# Nanobody design against a phosphotyrosine protein phosphatase I domain

The nanobody covers a patch of helices and loops where small nonpolar residues and a tryptophan lie among charged side chains. The target is a phosphotyrosine protein phosphatase I domain-containing protein from the FCB group, possibly just one domain of it. All structures and binding outcomes here are computed predictions, with no measurements behind them.

Target sequence: MDKKKVIFICTGNACRSQMAEGLLRHMAGNKFEVYSAGSHPSRLHPASVAVMAEWGIDIAHHKSEPINNYLDTGIDIAITVCDNAQQSCPTFPGNVEQIHWGLDDPYHGWEADPQDLPPYRETRDELKKRIEGFLLGKEIITKKVNKI

Starting nanobody: EVQLLESGGGEVQPGGSLRLSCAASGFTVSDYNMSWYRQAPGKQREWVSTIFDSGSIVYAESVKGRFTISRDNAKNTLYLQMSSLRAEDTAVYYCAAREKLEPLLGFDDLGPATYWGQGTLVTVKP

Predicted starting complex, target first:
């Protein structure tokens, strides 16, 4: 019953941290309580919604939120997903495990036209790999060595 | 056997409307994430809209306000109501059913399984 609380942090909480929240909650929401926030929150990007929908993960109701909403909630693990957030993120109180994943910003404007989606897919795909590594390192999953 | 059969395509004047249907068998549409995609000649297939098993709906920006996705669970059928059609909407439209990612599974180099229909052609006259 004791779920570790994980927060993903980016500057705007529009793309990278939102996709990471959706992915980890989907893949291991029975083991973690998962959140995301921004140091300078904006809004959920429609391209993030679109590329997550391609994998059947619904993040359309997620909100861009300030990191200050989470300082007193008992966060166990904080993962910054962009370099600016690593430098500008306030320190969480307590003994918080801090992890940094410096991913490229997929942002190309607020439109989600088909030609704009590939950077968002690349970010989604990279986040999946990082989350799999995280889950493996936490012994939540094991690597399948005899897979077809 | 999972099958998806699209219908309702045809020729239409600019500004016109069409309703596409996708009859599903071998599964229940409300248990899957159901999507429409389209592929214009010489272009990559592009996502149009999804209705999730929860009932949440999302659209590509290029079709917001003009297209409406829906499903009829009693008929096991997915729909796309298209209005204010433009020449750029000319494409083969595909119905897709996507299995949800399983909790606690690592991806083994592949995403969730996707089932596709054969497509229905929509032509918007110049």
């Amino acid at each position: 019953m004791d779920k570790k609380k994980v927060i993903f942090i980016c500057t705007g909480n529009a793309c990278r941290s939102q996709m990471a929240e959706g992915l980890l909650r989907h893949m291991a929401g029975n083991k973690f309580e998962v959140y995301s926030a921004g140091s300078h929150p904006s809004r959920l990007h429609p391209a993030s919604v679109a590329v997550m929908a391609e994998w059947g993960i619904d993040i359309a109701h997620h909100k861009s939120e300030p990191i200050n909403n989470y300082l007193d909630t008992g966060i166990d693990i904080a993962i910054t997903v962009c370099d600016n957030a690593q430098q500008s993120c306030p320190t969480f109180p307590g003994n918080v495990e801090q992890i940094h994943w410096g991913l490229d910003d997929p942002y190309h404007g607020w439109e989600a036209d088909p030609q704009d989606l590939p950077p968002y897919r690349e970010t989604r795909d990279e986040l999946k790999k990082r989350i799999e590594g995280f889950l493996l390192g936490k012994e939540i999953i094991t690597k399948k060595v005899n897979k077809i | 056997e999972v099958q998806l059969l699209e219908s309702g395509g045809g020729e239409v004047q600019p500004g016109g409307s069409l309703r596409l249907s996708c009859a599903a068998s071998g599964f229940t549409v409300s248990d899957y994430n159901m999507s429409w995609y389209r592929q214009a000649p010489g272009k990559q297939r592009e996502w149009v809209s999804t209705i999730f098993d929860s009932g949440s709906i999302v659209y590509a920006e290029s079709v917001k306000g003009r297209f409406t996705i829906s499903r009829d669970n009693a008929k096991n059928t997915l729909y796309l109501q298209m209005s204010s059609l433009r020449a750029e909407d000319t494409a083969v439209y595909y119905c897709a059913a996507r299995e949800k990612l399983e909790p606690l599974l690592g991806f083994d180099d592949l995403g969730p399984a996707t089932y596709w229909g054969q497509g229905t052609l929509v032509t918007v006259k110049p």

Numbering is sequential along each chain and follows no antibody scheme. All mutations are in the binder and are compared with the current lead, initially the starting design.

## Step 1. Val58Met/Gly106Tyr

Val58 in CDR2 rests against target Val49, and Gly106 in CDR3 grazes target Glu132. For this pair, predicted binding worsens, and the lead stays. The variant cannot be placed reliably, so contacts offer no explanation and neither mutation can be singled out.

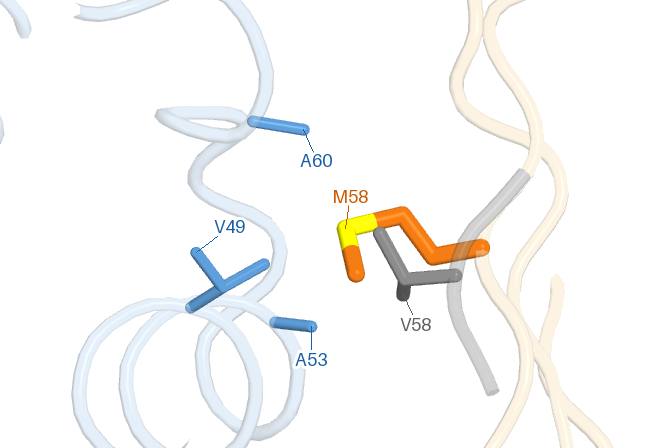
Val58Met near target Val49, Ala53 and Ala60, with the old side chain gray, the new one orange and target residues blue. Here and below, any dashes link polar atoms that lie close in one sampled model; some don't hold up in repeat predictions, and the text doesn't count them.

## Step 2. Phe52Lys/Ser56Asn

In CDR2, Phe52 lies across target Ala53, Gly56, Ile57 and Asp58, while Ser56 hydrogen-bonds to that aspartate. Note on this pair: it weakens predicted affinity and is dropped. No dependable pose emerges, but a flexible, charged lysine may substitute poorly for a flat ring.

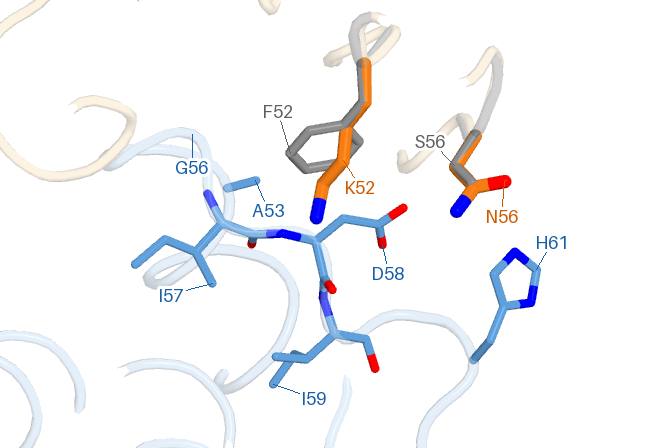
Phe52Lys/Ser56Asn laid onto the earlier pose, near target Ala53, Gly56, Ile57 and Asp58.

## Step 3. Phe52Arg

Phe52, covering the same target patch around Gly56, now changes alone. For this variant, predicted binding strength shrinks, and phenylalanine stays. The pose is uncertain, but the loss traces to this position, suggesting that the patch prefers a nonpolar ring to a positive charge, despite target Asp58.

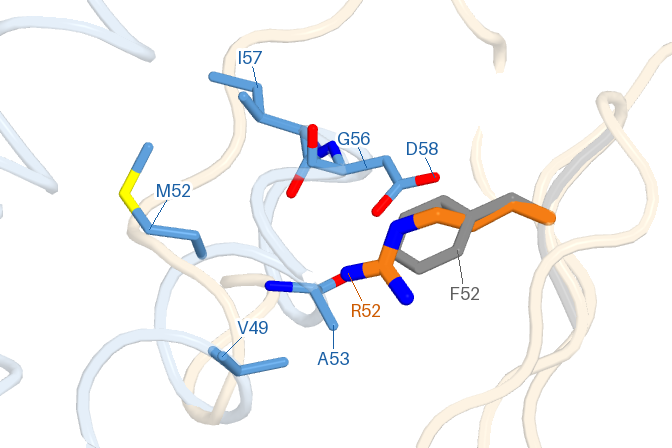
Phe52Arg laid onto the earlier pose, near target Ala53, Gly56, Ile57 and Asp58.

## Step 4. Phe52Glu/Asp108Glu

Glutamate replaces both the Phe52 ring over that patch and CDR3 Asp108, which contacts target Lys147. The modelled consequence is that binding worsens, so neither is kept. The new contacts cannot be trusted, though losing the ring is again a plausible cause.

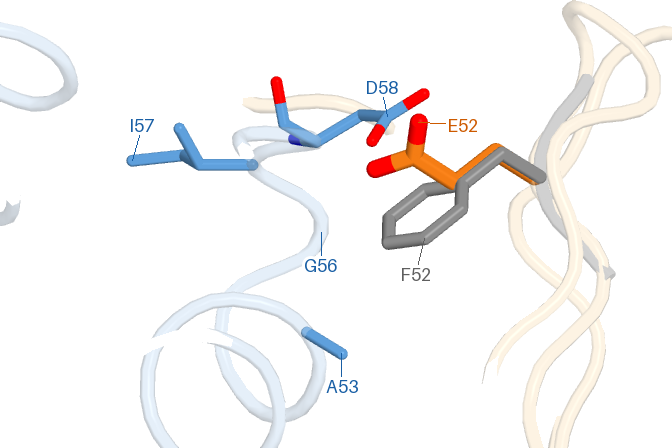
Phe52Glu laid onto the earlier pose, near target Ala53, Gly56, Ile57 and Asp58.

## Step 5. Glu102Leu/Gly106Leu

In CDR3, Glu102 brushes target His26 and Gly106 brushes target Glu132. Note on the two leucines: they improve predicted affinity, and this variant becomes the current lead.

Neither leucine holds a steady target contact, although framework Glu61 now meets target Pro46. Direct contacts do not explain the gain; removing a charge and a flexible glycine may change which shapes the loop prefers.

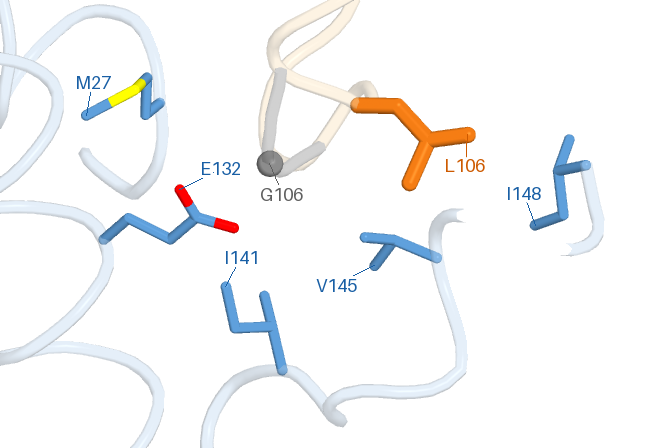
Gly106Leu with target Met27, Glu132, Ile141, Val145 and Ile148.

## Step 6. Ser56His

Ser56 in CDR2 hydrogen-bonds to target Asp58. For the histidine variant, computed binding strength probably shrinks, and the lead stands.

Histidine keeps the bond and leans against the aspartate, but the pose shifts. Binder Leu104 gains target Ile141, while binder Val58 and Glu61 lose target Val49 and Pro46. Accommodating the ring may cost more packing than it adds.

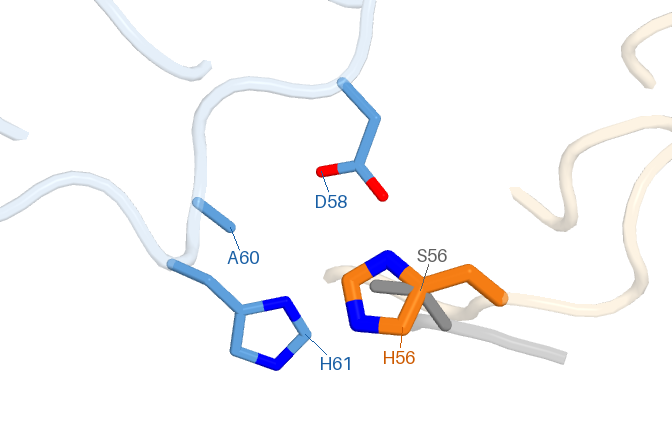
Ser56His with target Asp58, Ala60 and His61.

## Step 7. Leu101Ile/Leu104Ile

In the current lead, both CDR3 leucines skim target His26, and Leu104 also skims target Met27. With this pair, predicted binding holds about level, and the lead is unchanged.

Ile101 settles against target His26, Ile104 lightly contacts target Met27 and Asn30, and binder Leu110 gains target Met27. These loosely engaged positions seem to tolerate a change in branching.

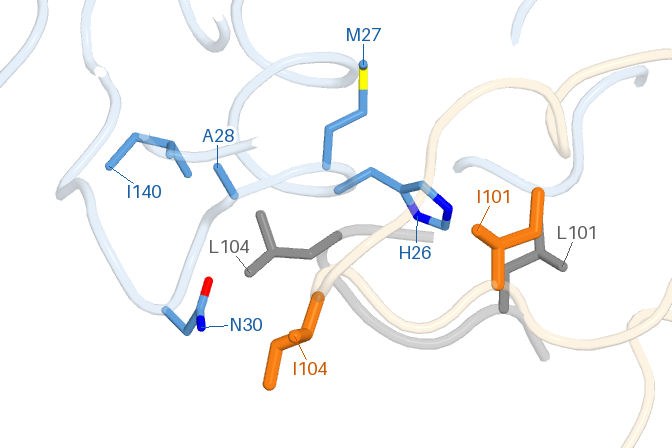
Leu101Ile/Leu104Ile with target His26, Met27 and Asn30.

## Step 8. Arg98Ile/Phe107Ser

In CDR3, Arg98 lies against target Trp55, and Phe107 against target Met27 and Glu132. Note on this pair: it greatly improves predicted affinity and is carried forward.

Ile98 keeps the tryptophan contact, while Ser107 has no lasting partner. The pose shifts: binder Asn33, Leu101 and Leu110 gain target Gly56, Lys128 and Asp125, respectively, and binder Glu61 leaves target Pro46. Isoleucine may suit the indole ring better, and losing the phenyl group may let CDR3 resettle, but the two effects cannot be separated.

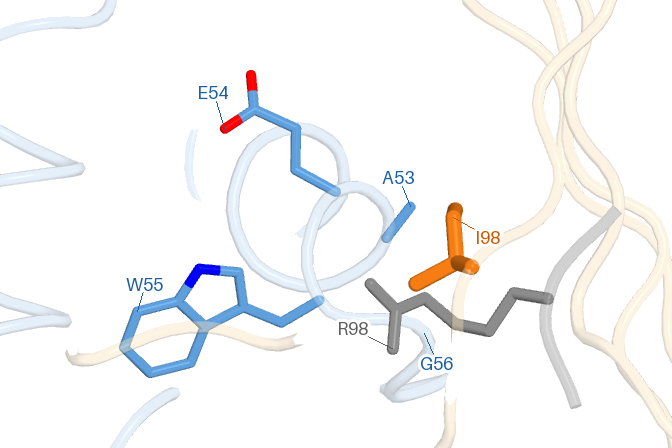
Arg98Ile with target Ala53, Glu54, Trp55 and Gly56.

## Step 9. Leu106Ile/Gly111Thr

CDR3 Leu106 and Gly111 make glancing contact with target Lys144 and Trp55, respectively. For this variant, predicted binding strength shrinks sharply, and it is discarded.

Both light contacts remain and binder Glu61 regains target Pro46, but binder Leu101, Pro103 and Leu110 lose target Lys128, Met27 and Asp125. Beta-branched residues restrict the backbone, so either mutation could distort the loop.

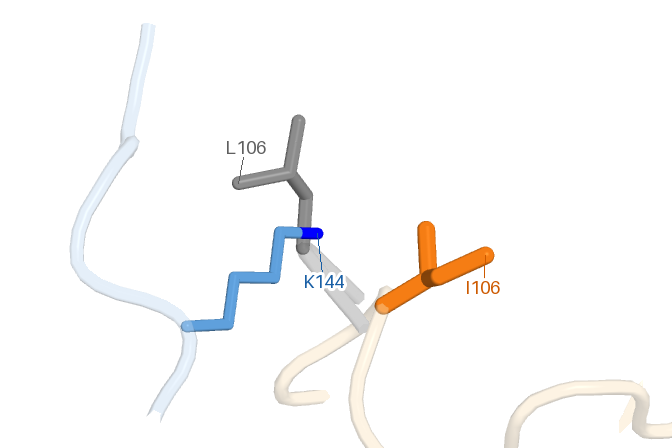
Leu106Ile with target Lys144.

## Step 10. Leu110His/Pro112Asn

CDR3 Leu110 nestles among target Trp55, Asp125, Lys128 and Lys129, with a backbone hydrogen bond to Lys128. Binder Pro112 also sits against the tryptophan. Here the computed consequence is that binding worsens greatly, and the lead stays.

In a shifted pose, His110 contacts target Trp55 and forms a backbone hydrogen bond to it, while Asn112 disengages. Binder Leu101 loses target His26 and Trp55. The polar pair likely disrupts the nonpolar cover over the tryptophan.

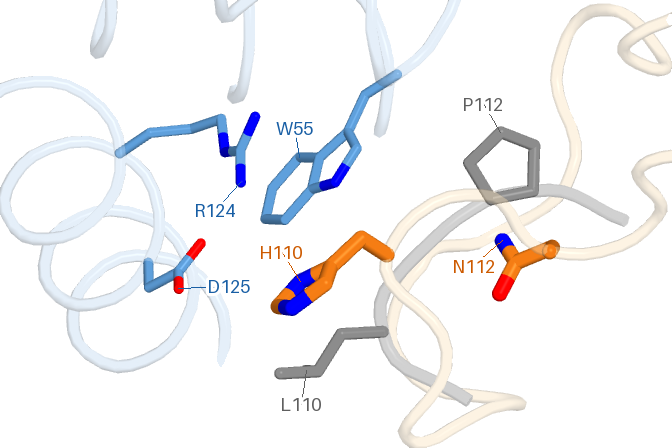
Leu110His/Pro112Asn with target Trp55, Arg124 and Asp125, the old binder laid onto the new pose.

## Step 11. Phe52Thr/Leu101Tyr

Phe52 covers the patch around target Gly56. CDR3 Leu101 contacts target His26, Trp55 and Lys128, and its backbone bonds to the histidine. Note on this pair: it greatly weakens predicted affinity and is not kept.

The nanobody docks differently, with Thr52 making no steady contact and Tyr101 only grazing target Trp55 and Lys128. This fits the earlier losses without Phe52, though the bulkier tyrosine may contribute.

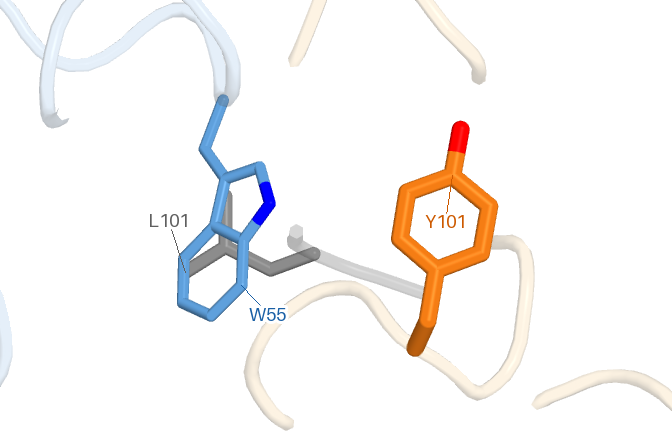
Leu101Tyr with target Trp55, the old binder laid onto the new pose.

## Step 12. Ser56Arg

CDR2 Ser56 now only brushes target Asp58. For the arginine variant, predicted binding strength grows, making it the current lead.

Arg56 forms a salt bridge with that aspartate, probably helped by a reach and steady positive charge that histidine lacks. The pose also shifts: binder Lys100 and Leu102 take over target His26 from binder Leu101, and framework Glu61 returns to target Pro46.

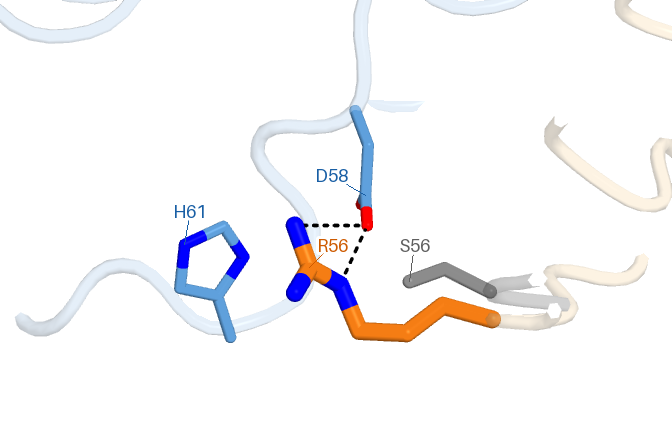
Ser56Arg with target Asp58 and His61.

## Step 13. Lys100Leu

CDR3 Lys100 hydrogen-bonds through its backbone to target His26. With this mutation, modelled binding worsens, so lysine stays.

Leu100 has no stable contact, and binder Val58 trades target Val49 for Ala60. Because the lost bond involves the backbone, the side chain probably acts indirectly, through loop shape or a preference for solvent.

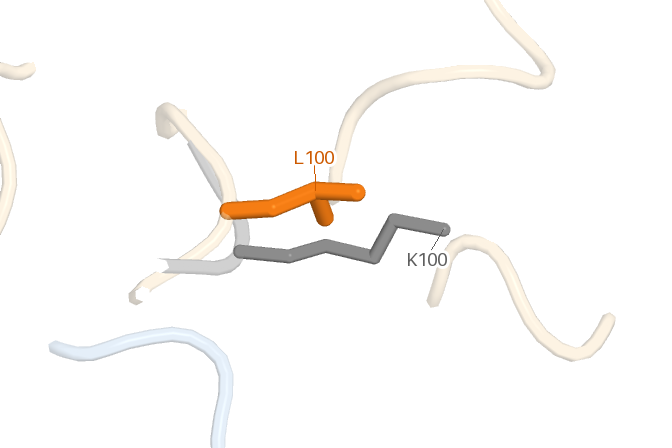
Lys100Leu, with no target residue close enough to draw.

## Step 14. Leu110Arg

Leu110 contacts target Trp55, Asp125 and Lys129, and its backbone bonds to target Lys128. Note on this mutation: it leaves predicted affinity about as is, and the lead keeps leucine.

Arg110 only skims target Trp55 and Lys128, but binder Val58, Leu104 and Leu105 gain target Ala60, Met27 and Lys143. These gains may offset the loss, so a well-packed residue need not be irreplaceable.

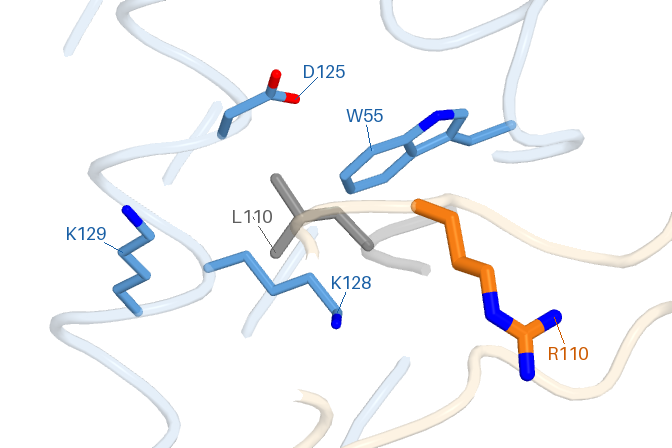
Leu110Arg with target Trp55, Asp125, Lys128 and Lys129.

## Step 15. Leu102Lys/Leu110Asp

CDR3 Leu102 now sits among target His26, Met27, Trp55 and Lys128 and pairs backbones with target Ile148. Leu110 has the same partners as before, including target Trp55 and Asp125. For this variant, expected binding strength shrinks steeply, and the lead stands.

Lys102 makes only a backbone bond to target His26, and Asp110 loses contact. The shifted pose adds hydrogen bonds elsewhere but gives up framework contacts with target Pro46 and Pro114. Charges are costly to bury, and target Asp125 may repel the new aspartate; either could explain the loss.

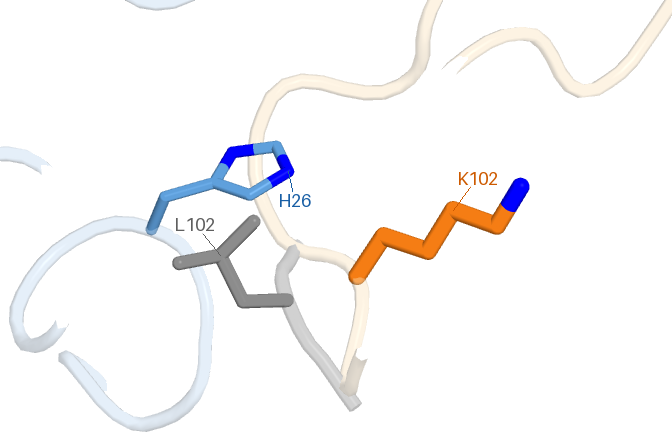
Leu102Lys with target His26, the old binder laid onto the new pose.

## Step 16. Leu102Ala/Leu106Phe

Leu102 fills the site around target Met27 and Trp55, while Leu106 rests on target Lys143. The predicted consequence of this pair is that binding worsens, and neither mutation is kept.

Ala102 has no steady partner, Phe106 only grazes target Lys128, and the shifted pose brings framework Glu46 near the like-charged target Asp113. Alanine is probably too short to fill the site, though phenylalanine may share the cost.

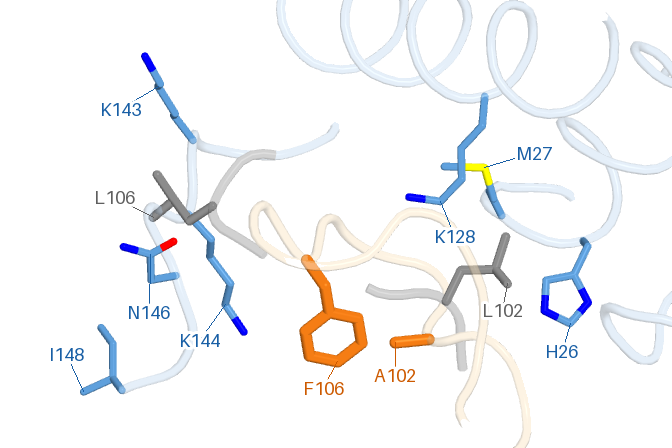
Leu102Ala/Leu106Phe with target His26, Met27, Lys128, Lys143 and Ile148.

## The final design and what the target wants

The best design is the lead from step 12, Ser56Arg/Arg98Ile/Glu102Leu/Gly106Leu/Phe107Ser. Its predicted binding is far better than the start's, and its interface is modelled with confidence.

Final sequence: EVQLLESGGGEVQPGGSLRLSCAASGFTVSDYNMSWYRQAPGKQREWVSTIFDSGRIVYAESVKGRFTISRDNAKNTLYLQMSSLRAEDTAVYYCAAIEKLLPLLLSDDLGPATYWGQGTLVTVKP

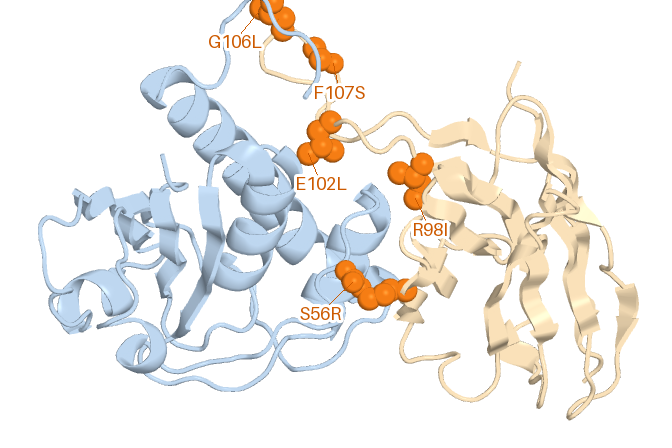
The final complex, with the target pale blue, the binder pale orange and side chains that differ from the start as orange spheres.

In CDR2, the predictions favor an aromatic Phe52 over the target's Ala53 to Asp58 stretch, and a long, positive Arg56 paired with target Asp58. Nearby, binder Trp47 and Val58 cover target Ala50, Ala53 and Val49.

In CDR3, they favor nonpolar cover around target Trp55, supplied by Leu102, Leu110 and Pro112, although position 110 also tolerates arginine. Binder Leu101, Leu104, Leu105 and Leu106 line the target's tail from Ile141 to Ile148, and the backbones of binder Leu102 and Leu104 hydrogen-bond to it. Ile98 and Ser107 are supported only as a pair.

The predictions disfavor charged or small polar residues at binder position 52, leucine at 100 and probably histidine at 56. Paired mutations also caution against lysine or alanine at 102, polar residues at both 110 and 112, and beta-branching at both 106 and 111. Even CDR3 residues with little target contact deserve care, since they appear to shape how the rest of the loop fits.